Researcher: What surface does the binder cover on this PilZ domain-containing protein from Microvirgula?

Modeller: A patch of strands and loops, with hydrophobic side chains alongside arginines and glycines. All the structures and binding outcomes we discuss are computed predictions, not measurements.

Researcher: The target sequence, possibly one domain of the protein, is: MPFDRRRDRRLGRRLPVSLPARMETLDGDIDALCIDLGSDGLALRSDYVPRAGEHIVIAIQAPDVGGQPSAPLRVKAEVRRCNSVGGGLYEIGFRIVERHG

The starting binder is a nanobody: QVKLQESGGGLVQPGGSLRLSCASSVPIFDIFVMGWYRQAPGKQRELVAGIYVIGYTNYADSVKGRFTISRDDAKNTVFLQMNSLTTEDTAVYYCNAGRVTDGGFRNYWGQGTQVTVSS

Folding the sequences together gives this model.
Amino acid sequence: MPFDRRRDRRLGRRLPVSLPARMETLDGDIDALCIDLGSDGLALRSDYVPRAGEHIVIAIQAPDVGGQPSAPLRVKAEVRRCNSVGGGLYEIGFRIVERHG
Amino acid sequence: QVKLQESGGGLVQPGGSLRLSCASSVPIFDIFVMGWYRQAPGKQRELVAGIYVIGYTNYADSVKGRFTISRDDAKNTVFLQMNSLTTEDTAVYYCNAGRVTDGGFRNYWGQGTQVTVSS
């Protein structure tokens, strides 16, 4: 019996994006680029090196929708991975733990 | 490129409920944000509710607690459950899809479905 690929895809599916973002840390705000989004996680590109398991509030600049300015999308996320991508930049993977309305 | 088809509108008495559906021609997990907007005669189109690919939802203050937006990725459909309707909810309701493309952010609109709340 073949496994249901839809179930696997739903658990880890990510939408590629290119959206400005900001990590709000105790040491101040750090600029980043959001490079993918999903229902349970996201990835940023930045020159910041977080600690493993660090919780960071991330504000993602949403595009204007329906011709109206959008408020930033704010989430609290746990750092799950951090990989160098060269040039002093890192790709940081997060698990979303809270959504701020 | 994205085609949206609304359904579920109609005539309903005050206090009643309706459920609107918006079917997408493309998988909605490829769409950054889906939303419902409404426009009453003589008024500007306003956001009613939105649902983002990250699971984030938002609502206009006037509908909070009464309306619920949801999505069914398997059906490529977004829903708006509308409860406790009043005459102030009378409008044409439009589905919108905001998609990130190589050429930037694009908005796609459905044709609209009429909701009329009247005694």
């Amino acid at each position: 019996m073949p496994f249901d690929r839809r179930r696997d895809r739903r658990l880890g599916r990510r939408l590629p994006v290119s959206l400005p973002a900001r990590m709000e840390t105790l040491d101040g705000d750090i600029d980043a680029l959001c490079i993918d989004l999903g229902s349970d996680g996201l990835a940023l590109r930045s020159d910041y090196v977080p600690r493993a398991g660090e919780h960071i509030v991330i504000a993602i600049q949403a595009p204007d929708v329906g011709g109206q300015p959008s408020a930033p999308l704010r989430v609290k996320a746990e750092v799950r991975r951090c990989n160098s991508v060269g040039g002093g930049l890192y790709e940081i993977g997060f698990r979303i733990v809270e959504r701020h309305g | 490129q994205v085609k949206l088809q609304e359904s579920g509108g109609g005539l309903v008495q005050p206090g009643g409920s309706l459920r609107l559906s918006c079917a997408s021609s493309v998988p909605i997990f490829d769409i950054f944000v889906m939303g419902w907007y409404r426009q009453a005669p003589g008024k500007q189109r306003e956001l009613v509710a939105g649902i983002y690919v990250i699971g984030y939802t938002n609502y206009a203050d006037s509908v909070k607690g009464r309306f619920t937006i949801s999505r069914d990725d398997a059906k490529n459909t977004v829903f708006l459950q509308m409860n406790s309707l009043t005459t102030e909810d009378t409008a044409v309701y439009y589905c919108n899809a905001g998609r990130v493309t190589d050429g930037g952010f694009r908005n796609y609109w459905g044709q609209g479905t009429q909701v009329t709340v009247s005694s």

Numbering runs sequentially along each chain rather than by an antibody scheme. What happens with Y to W or L as candidates for a CDR2 residue, specifically Y to L at binder position 56?

Modeller: Predicted affinity rises with leucine, so this becomes the parent, the best design so far and the base for further replacements. Y56 rests against target L73, H100 and G101 and hydrogen bonds to the H100 backbone. L56 gives up that bond and G101, keeps L73 and H100, and reaches target R99. A compact hydrophobic side chain may fit these strands well enough to outweigh the lost bond.

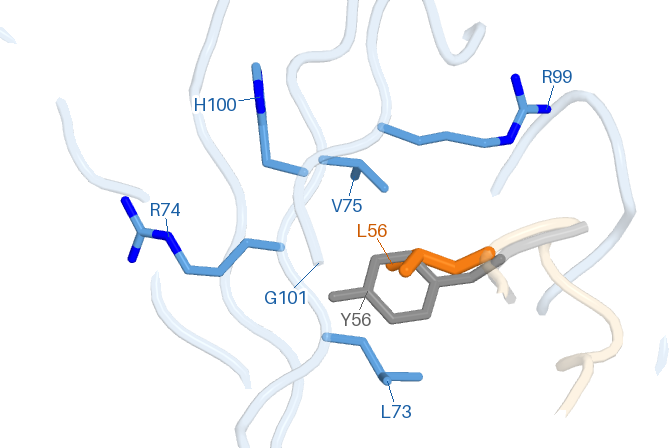
Y to L at position 56, with the old side chain gray, the new one orange, and target residues including L73, R99 and H100 blue. In every panel, a dashed line is a polar contact in that particular model; some don't hold up in repeat predictions, and the text doesn't count them.

Researcher: And D to E at position 102, in CDR3?

Modeller: That is predicted to be neutral, and the parent stays. Neither acid makes a lasting contact with the target, so the extra length probably has little to act on. Binder L56 loses its contact with target H100, at no evident cost.

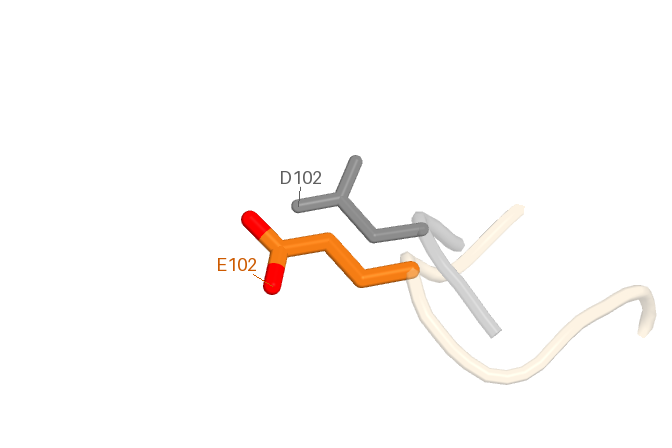
D to E at position 102, with no target residue near enough to draw.

Researcher: What about V to F at position 100 of the same loop?

Modeller: Computed binding goes up sharply, and F100 joins L56 in the parent. Valine only grazes target V17, whereas phenylalanine lies against V17, L19 and P63. The ring appears to cover a hydrophobic patch that valine is too short to reach.

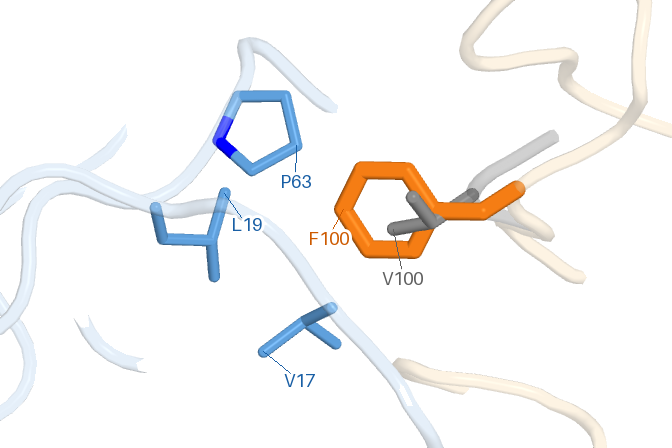
V to F at position 100, with target V17, L19 and P63.

Researcher: Next door, what does R to K at binder position 99 do?

Modeller: Predicted affinity holds about level, so arginine stays. Neither side chain engages the target consistently, and the positive charge is preserved, which plausibly leaves the interface little to respond to. Binder N107 gains a contact with target V65 without clear benefit.

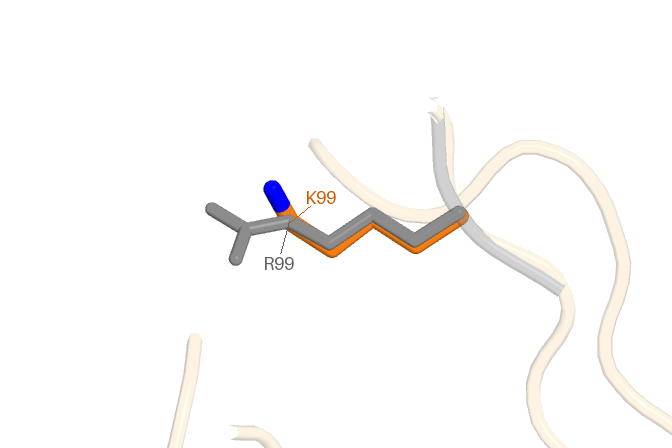
R to K at position 99, with no target residue close enough to show.

Researcher: How does Y to L at position 52, in CDR2, fare?

Modeller: It is predicted to be strongly deleterious and is dropped. Y52 sits against L73 on a target strand. With leucine, the binder cannot be placed reliably, so there are no new contacts to interpret.

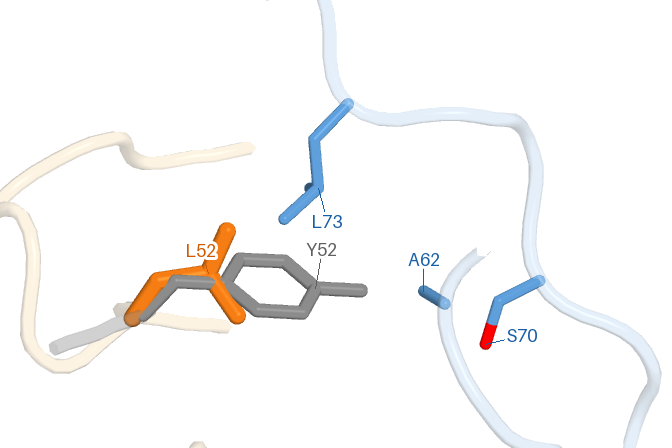
Y to L at position 52, with target A62, S70 and L73.

Researcher: And Y to V at position 52?

Modeller: Predicted affinity falls steeply, and the parent keeps tyrosine. Valine still touches target L73, while binder I54 gains target I96 and binder L56 loses target V75. Those shifts hardly explain so large a loss. Taken with leucine, the result suggests that tyrosine's size or shape supplies something a smaller aliphatic side chain cannot.

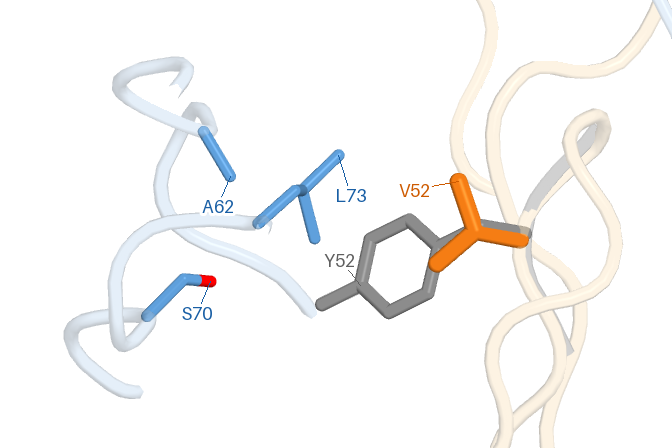
Y to V at position 52, alongside target A62, S70 and L73.

Researcher: What comes of F to Y at binder position 100?

Modeller: Computed binding goes down, so F100 remains. Tyrosine keeps target V17 and P63 but loses L19. Its hydroxyl may be poorly accommodated on this nonpolar patch, shifting the ring away from the leucine.

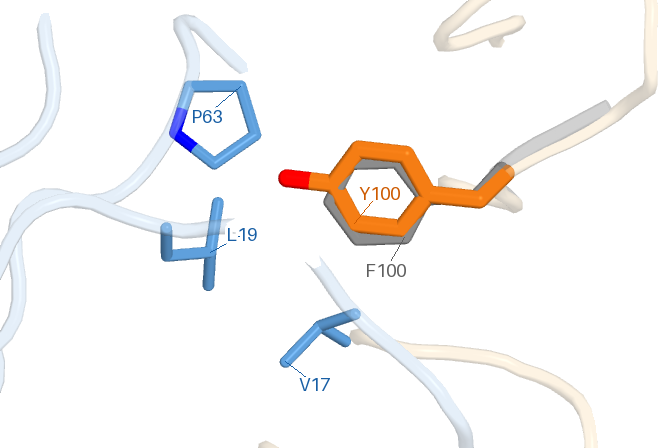
F to Y at position 100, with target V17, L19 and P63.

Researcher: Suppose F to L at position 29, in CDR1, comes with F to W at position 105, in CDR3?

Modeller: The pair is computed to be unfavorable, and neither is kept. F29 touches target R13 and R14, but leucine reaches only R13. F105 lies against target P63 and V65, while tryptophan keeps P63 and trades V65 for a hydrogen bond to the D64 backbone. Binder V53 also loses target L37. Reduced packing may outweigh the new bond, though the cost cannot be assigned to either replacement.

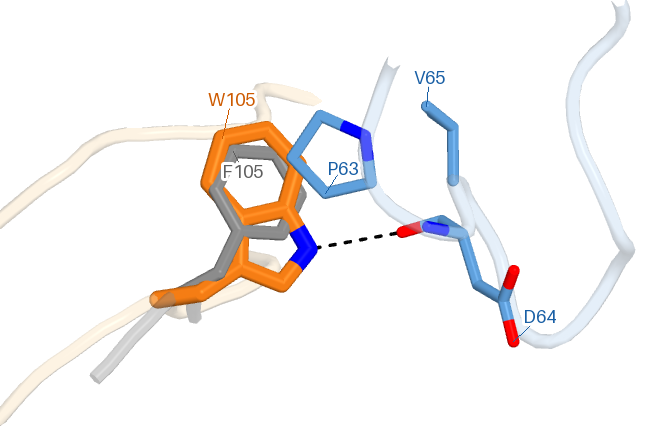
F to W at position 105, with target P63, D64 and V65.

Researcher: What about D to E at position 30 together with N to T at position 107?

Modeller: Predicted affinity falls, and the parent is unchanged. In CDR1, D30 forms a salt bridge with target R13, whereas E30 merely brushes L15. In CDR3, N107 hydrogen bonds to the backbone of target G66, whereas threonine finds no consistent partner. The binder's framework also loses the Y37 bond to the target V65 backbone and the W109 contact with G66. Either region could account for the decline.

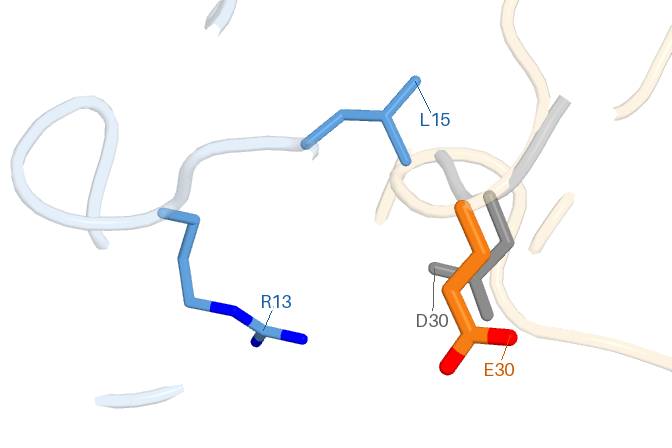
D to E at position 30, with target R13 and L15.

Researcher: And F to Q at position 29, alone?

Modeller: Computed binding is essentially unchanged, so F29 stays. Glutamine keeps target R13 and loses R14, as leucine does, and binder I54 picks up target I96. An aromatic ring seems dispensable here. That casts some suspicion on W105 in the earlier pair, although glutamine is no direct test of leucine.

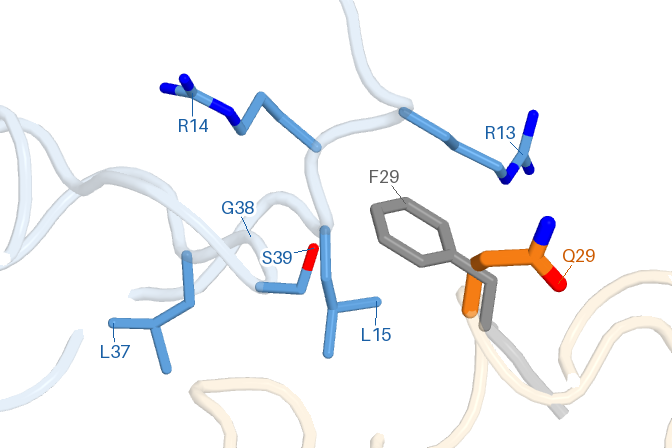
F to Q at position 29, with target residues including R13, R14 and L15.

Researcher: What does F to W at binder position 100 do?

Modeller: It is predicted to be deleterious and is not carried forward. Tryptophan touches target V17, L19 and P63 just as phenylalanine does, and binder I54 gains target I96, so the contacts do not explain the loss. Since valine, tyrosine and tryptophan all trail phenylalanine, I infer that the patch suits a nonpolar ring of that particular size.

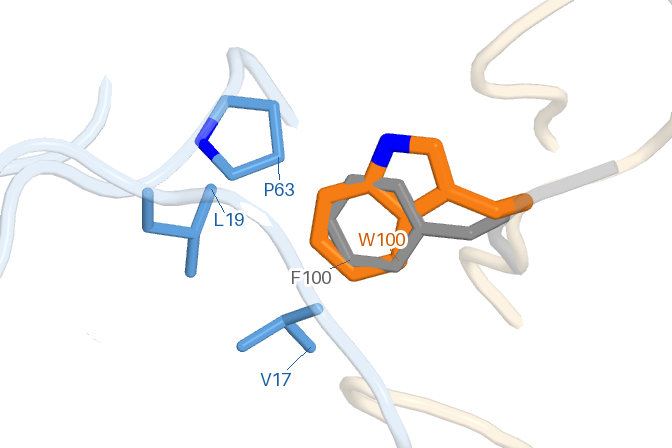
F to W at position 100, with target V17, L19 and P63.

Researcher: How about N to D at position 107?

Modeller: This replacement is computed to be favorable, and D107 enters the parent. Aspartate preserves asparagine's hydrogen bond to the target G66 backbone and adds contact with V65, although binder Y37 loses its bond to the V65 backbone. Aspartate resembles asparagine in shape and is a strong hydrogen bond acceptor, which may suit the accessible backbone of this glycine-containing loop.

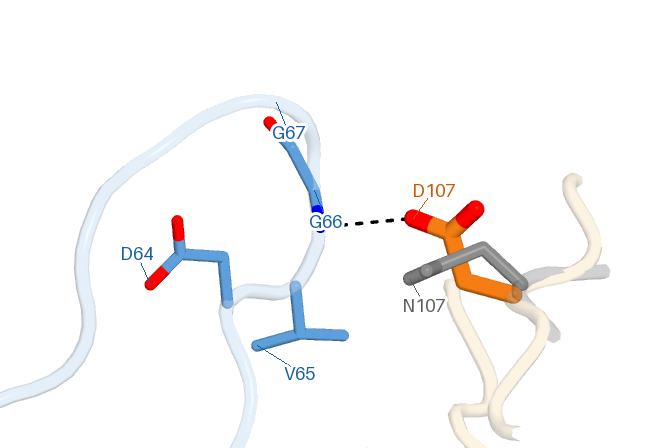
N to D at position 107, with target D64, V65, G66 and G67.

Researcher: What follows from D to E at position 30 with G to F at position 55?

Modeller: Predicted affinity rises, and both pass into the parent. By now D30 only skims target L15, and E30 does likewise. In CDR2, G55 scarcely reaches target R99, while phenylalanine settles against S39 and R99. The added surface at position 55 is a plausible explanation, but this design does not separate the two replacements.

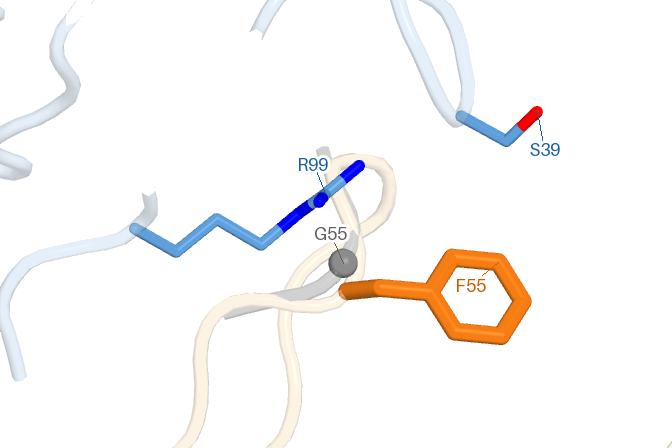
G to F at position 55, with target S39 and R99.

Researcher: And F to I at position 32 combined with V to L at position 53?

Modeller: Computed binding goes down a long way, and the parent stands. F32, in CDR1, nestles among target L15, L19, L37, A62, P63 and L73, and V53, in CDR2, meets L37. The altered binder has no dependable modelled placement. Removing a ring from such a hydrophobic cluster could be costly, but so could crowding from the larger residue at position 53.

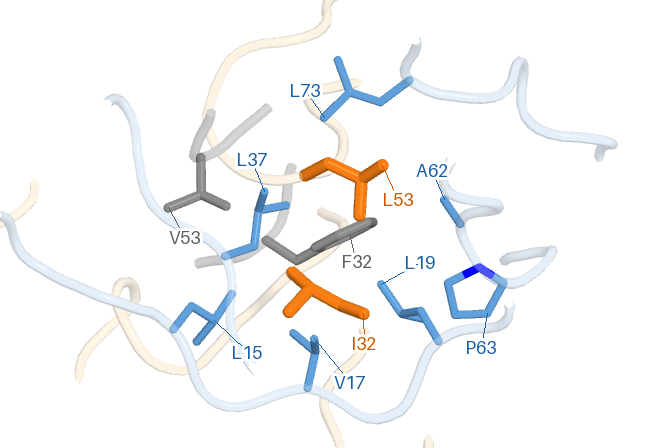
F to I at position 32 and V to L at position 53, with target residues including L19, L37, P63 and L73.

Researcher: What about F to Q at position 55?

Modeller: It is predicted to be neutral, so F55 is retained. Glutamine lies against the same target residues, S39 and R99. This polar spot seems to accept either side chain, so reach may matter more than aromatic character.

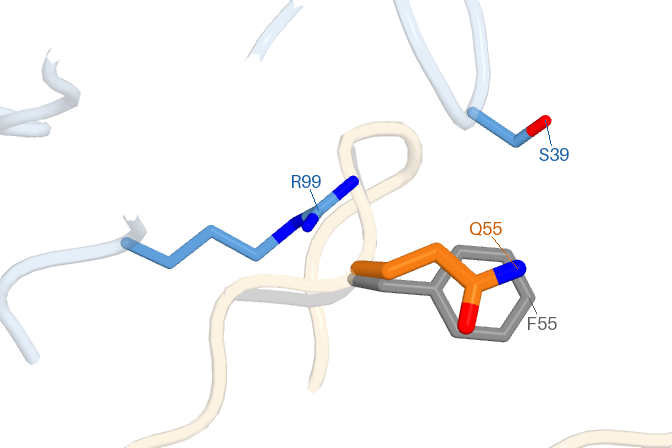
F to Q at position 55, with target S39 and R99.

Researcher: What if L to Y at position 56 and F to V at position 100 restore those starting residues?

Modeller: Predicted affinity falls markedly, and L56 and F100 stay. Y56 keeps target L73 and regains H100, including the backbone hydrogen bond, but V100 touches only target V17, giving up L19 and P63. Binder F55 also loses target R99, and binder D107 loses target V65. This agrees with the earlier single replacements, where position 100 has the larger effect.

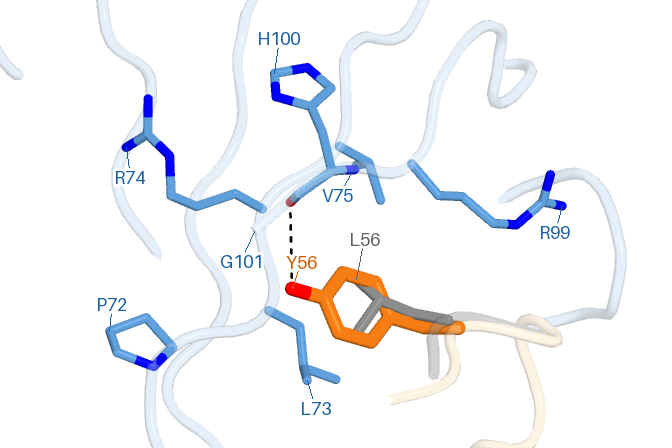
L to Y at position 56, with target residues including L73, R99 and H100.

Researcher: How does G to T at position 98, in CDR3, turn out?

Modeller: It is computed to be highly unfavorable, so glycine remains. Both residues make only glancing contact with target V65, but their neighbours shift. Binder F100 exchanges target P63 for S18, binder F105 exchanges target V65 for L19, and binder F55 loses target R99. Glycine may allow a backbone shape or close fit that branched threonine disturbs, displacing the CDR3 rings.

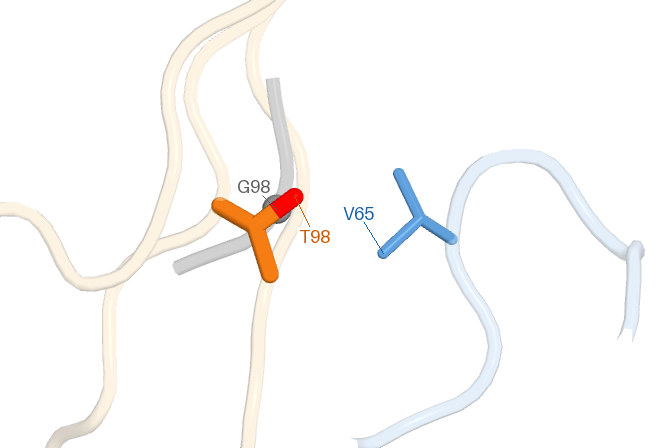
G to T at position 98, with target V65.

Researcher: And V to F at position 33 with Y to I at position 52?

Modeller: Computed binding goes down drastically, and neither is adopted. In the parent, V33 of CDR1 touches target V65 and Y52 touches target L73. The new design yields no trustworthy arrangement of the complex. That fits the other losses of Y52, so the effect of F33 itself remains unknown.

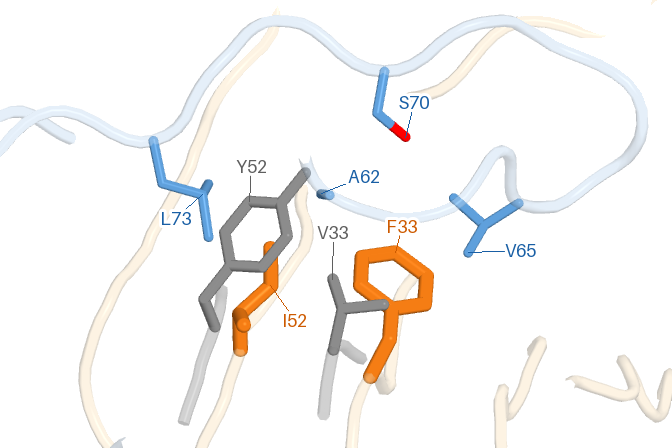
Y to I at position 52 and V to F at position 33, with target A62, V65, S70 and L73.

Researcher: Which design is best overall?

Modeller: The current parent, carrying E30, F55, L56, F100 and D107. Its predicted affinity is far above that of the start, and its interface is modelled with confidence. Its sequence is: QVKLQESGGGLVQPGGSLRLSCASSVPIFEIFVMGWYRQAPGKQRELVAGIYVIFLTNYADSVKGRFTISRDDAKNTVFLQMNSLTTEDTAVYYCNAGRFTDGGFRDYWGQGTQVTVSS

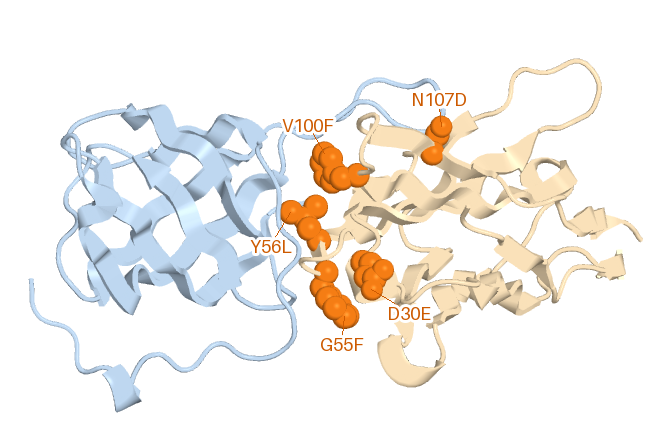
The whole final complex, with the target pale blue, the binder pale orange, and side chains that differ from the start as orange spheres.

Researcher: So what does this target want from a binder?

Modeller: The predictions favor closely fitted hydrophobic side chains at the centre. The clearest cases are phenylalanine at binder position 100, over target V17, L19 and P63, and tyrosine at 52 with leucine at 56, beside target L73. Binder F32, V53 and I54 cover the adjoining surface around target L37, though their individual contributions are not isolated.

Along the target loop at V65 and G66, they favor aspartate at binder position 107, bonding to the backbone, and glycine at 98. Binder V33, F105 and W109 also line that loop, and the Y37 hydrogen bond is present in the final model. Binder positions 29 and 55 accept phenylalanine or glutamine, and 99 and 102 tolerate replacements of like charge.

The predictions argue against smaller aliphatic residues at 52, threonine at 98, and valine, tyrosine or tryptophan at 100. They also disfavor L29 with W105, E30 with T107, and I32 with L53, each judged only as a pair.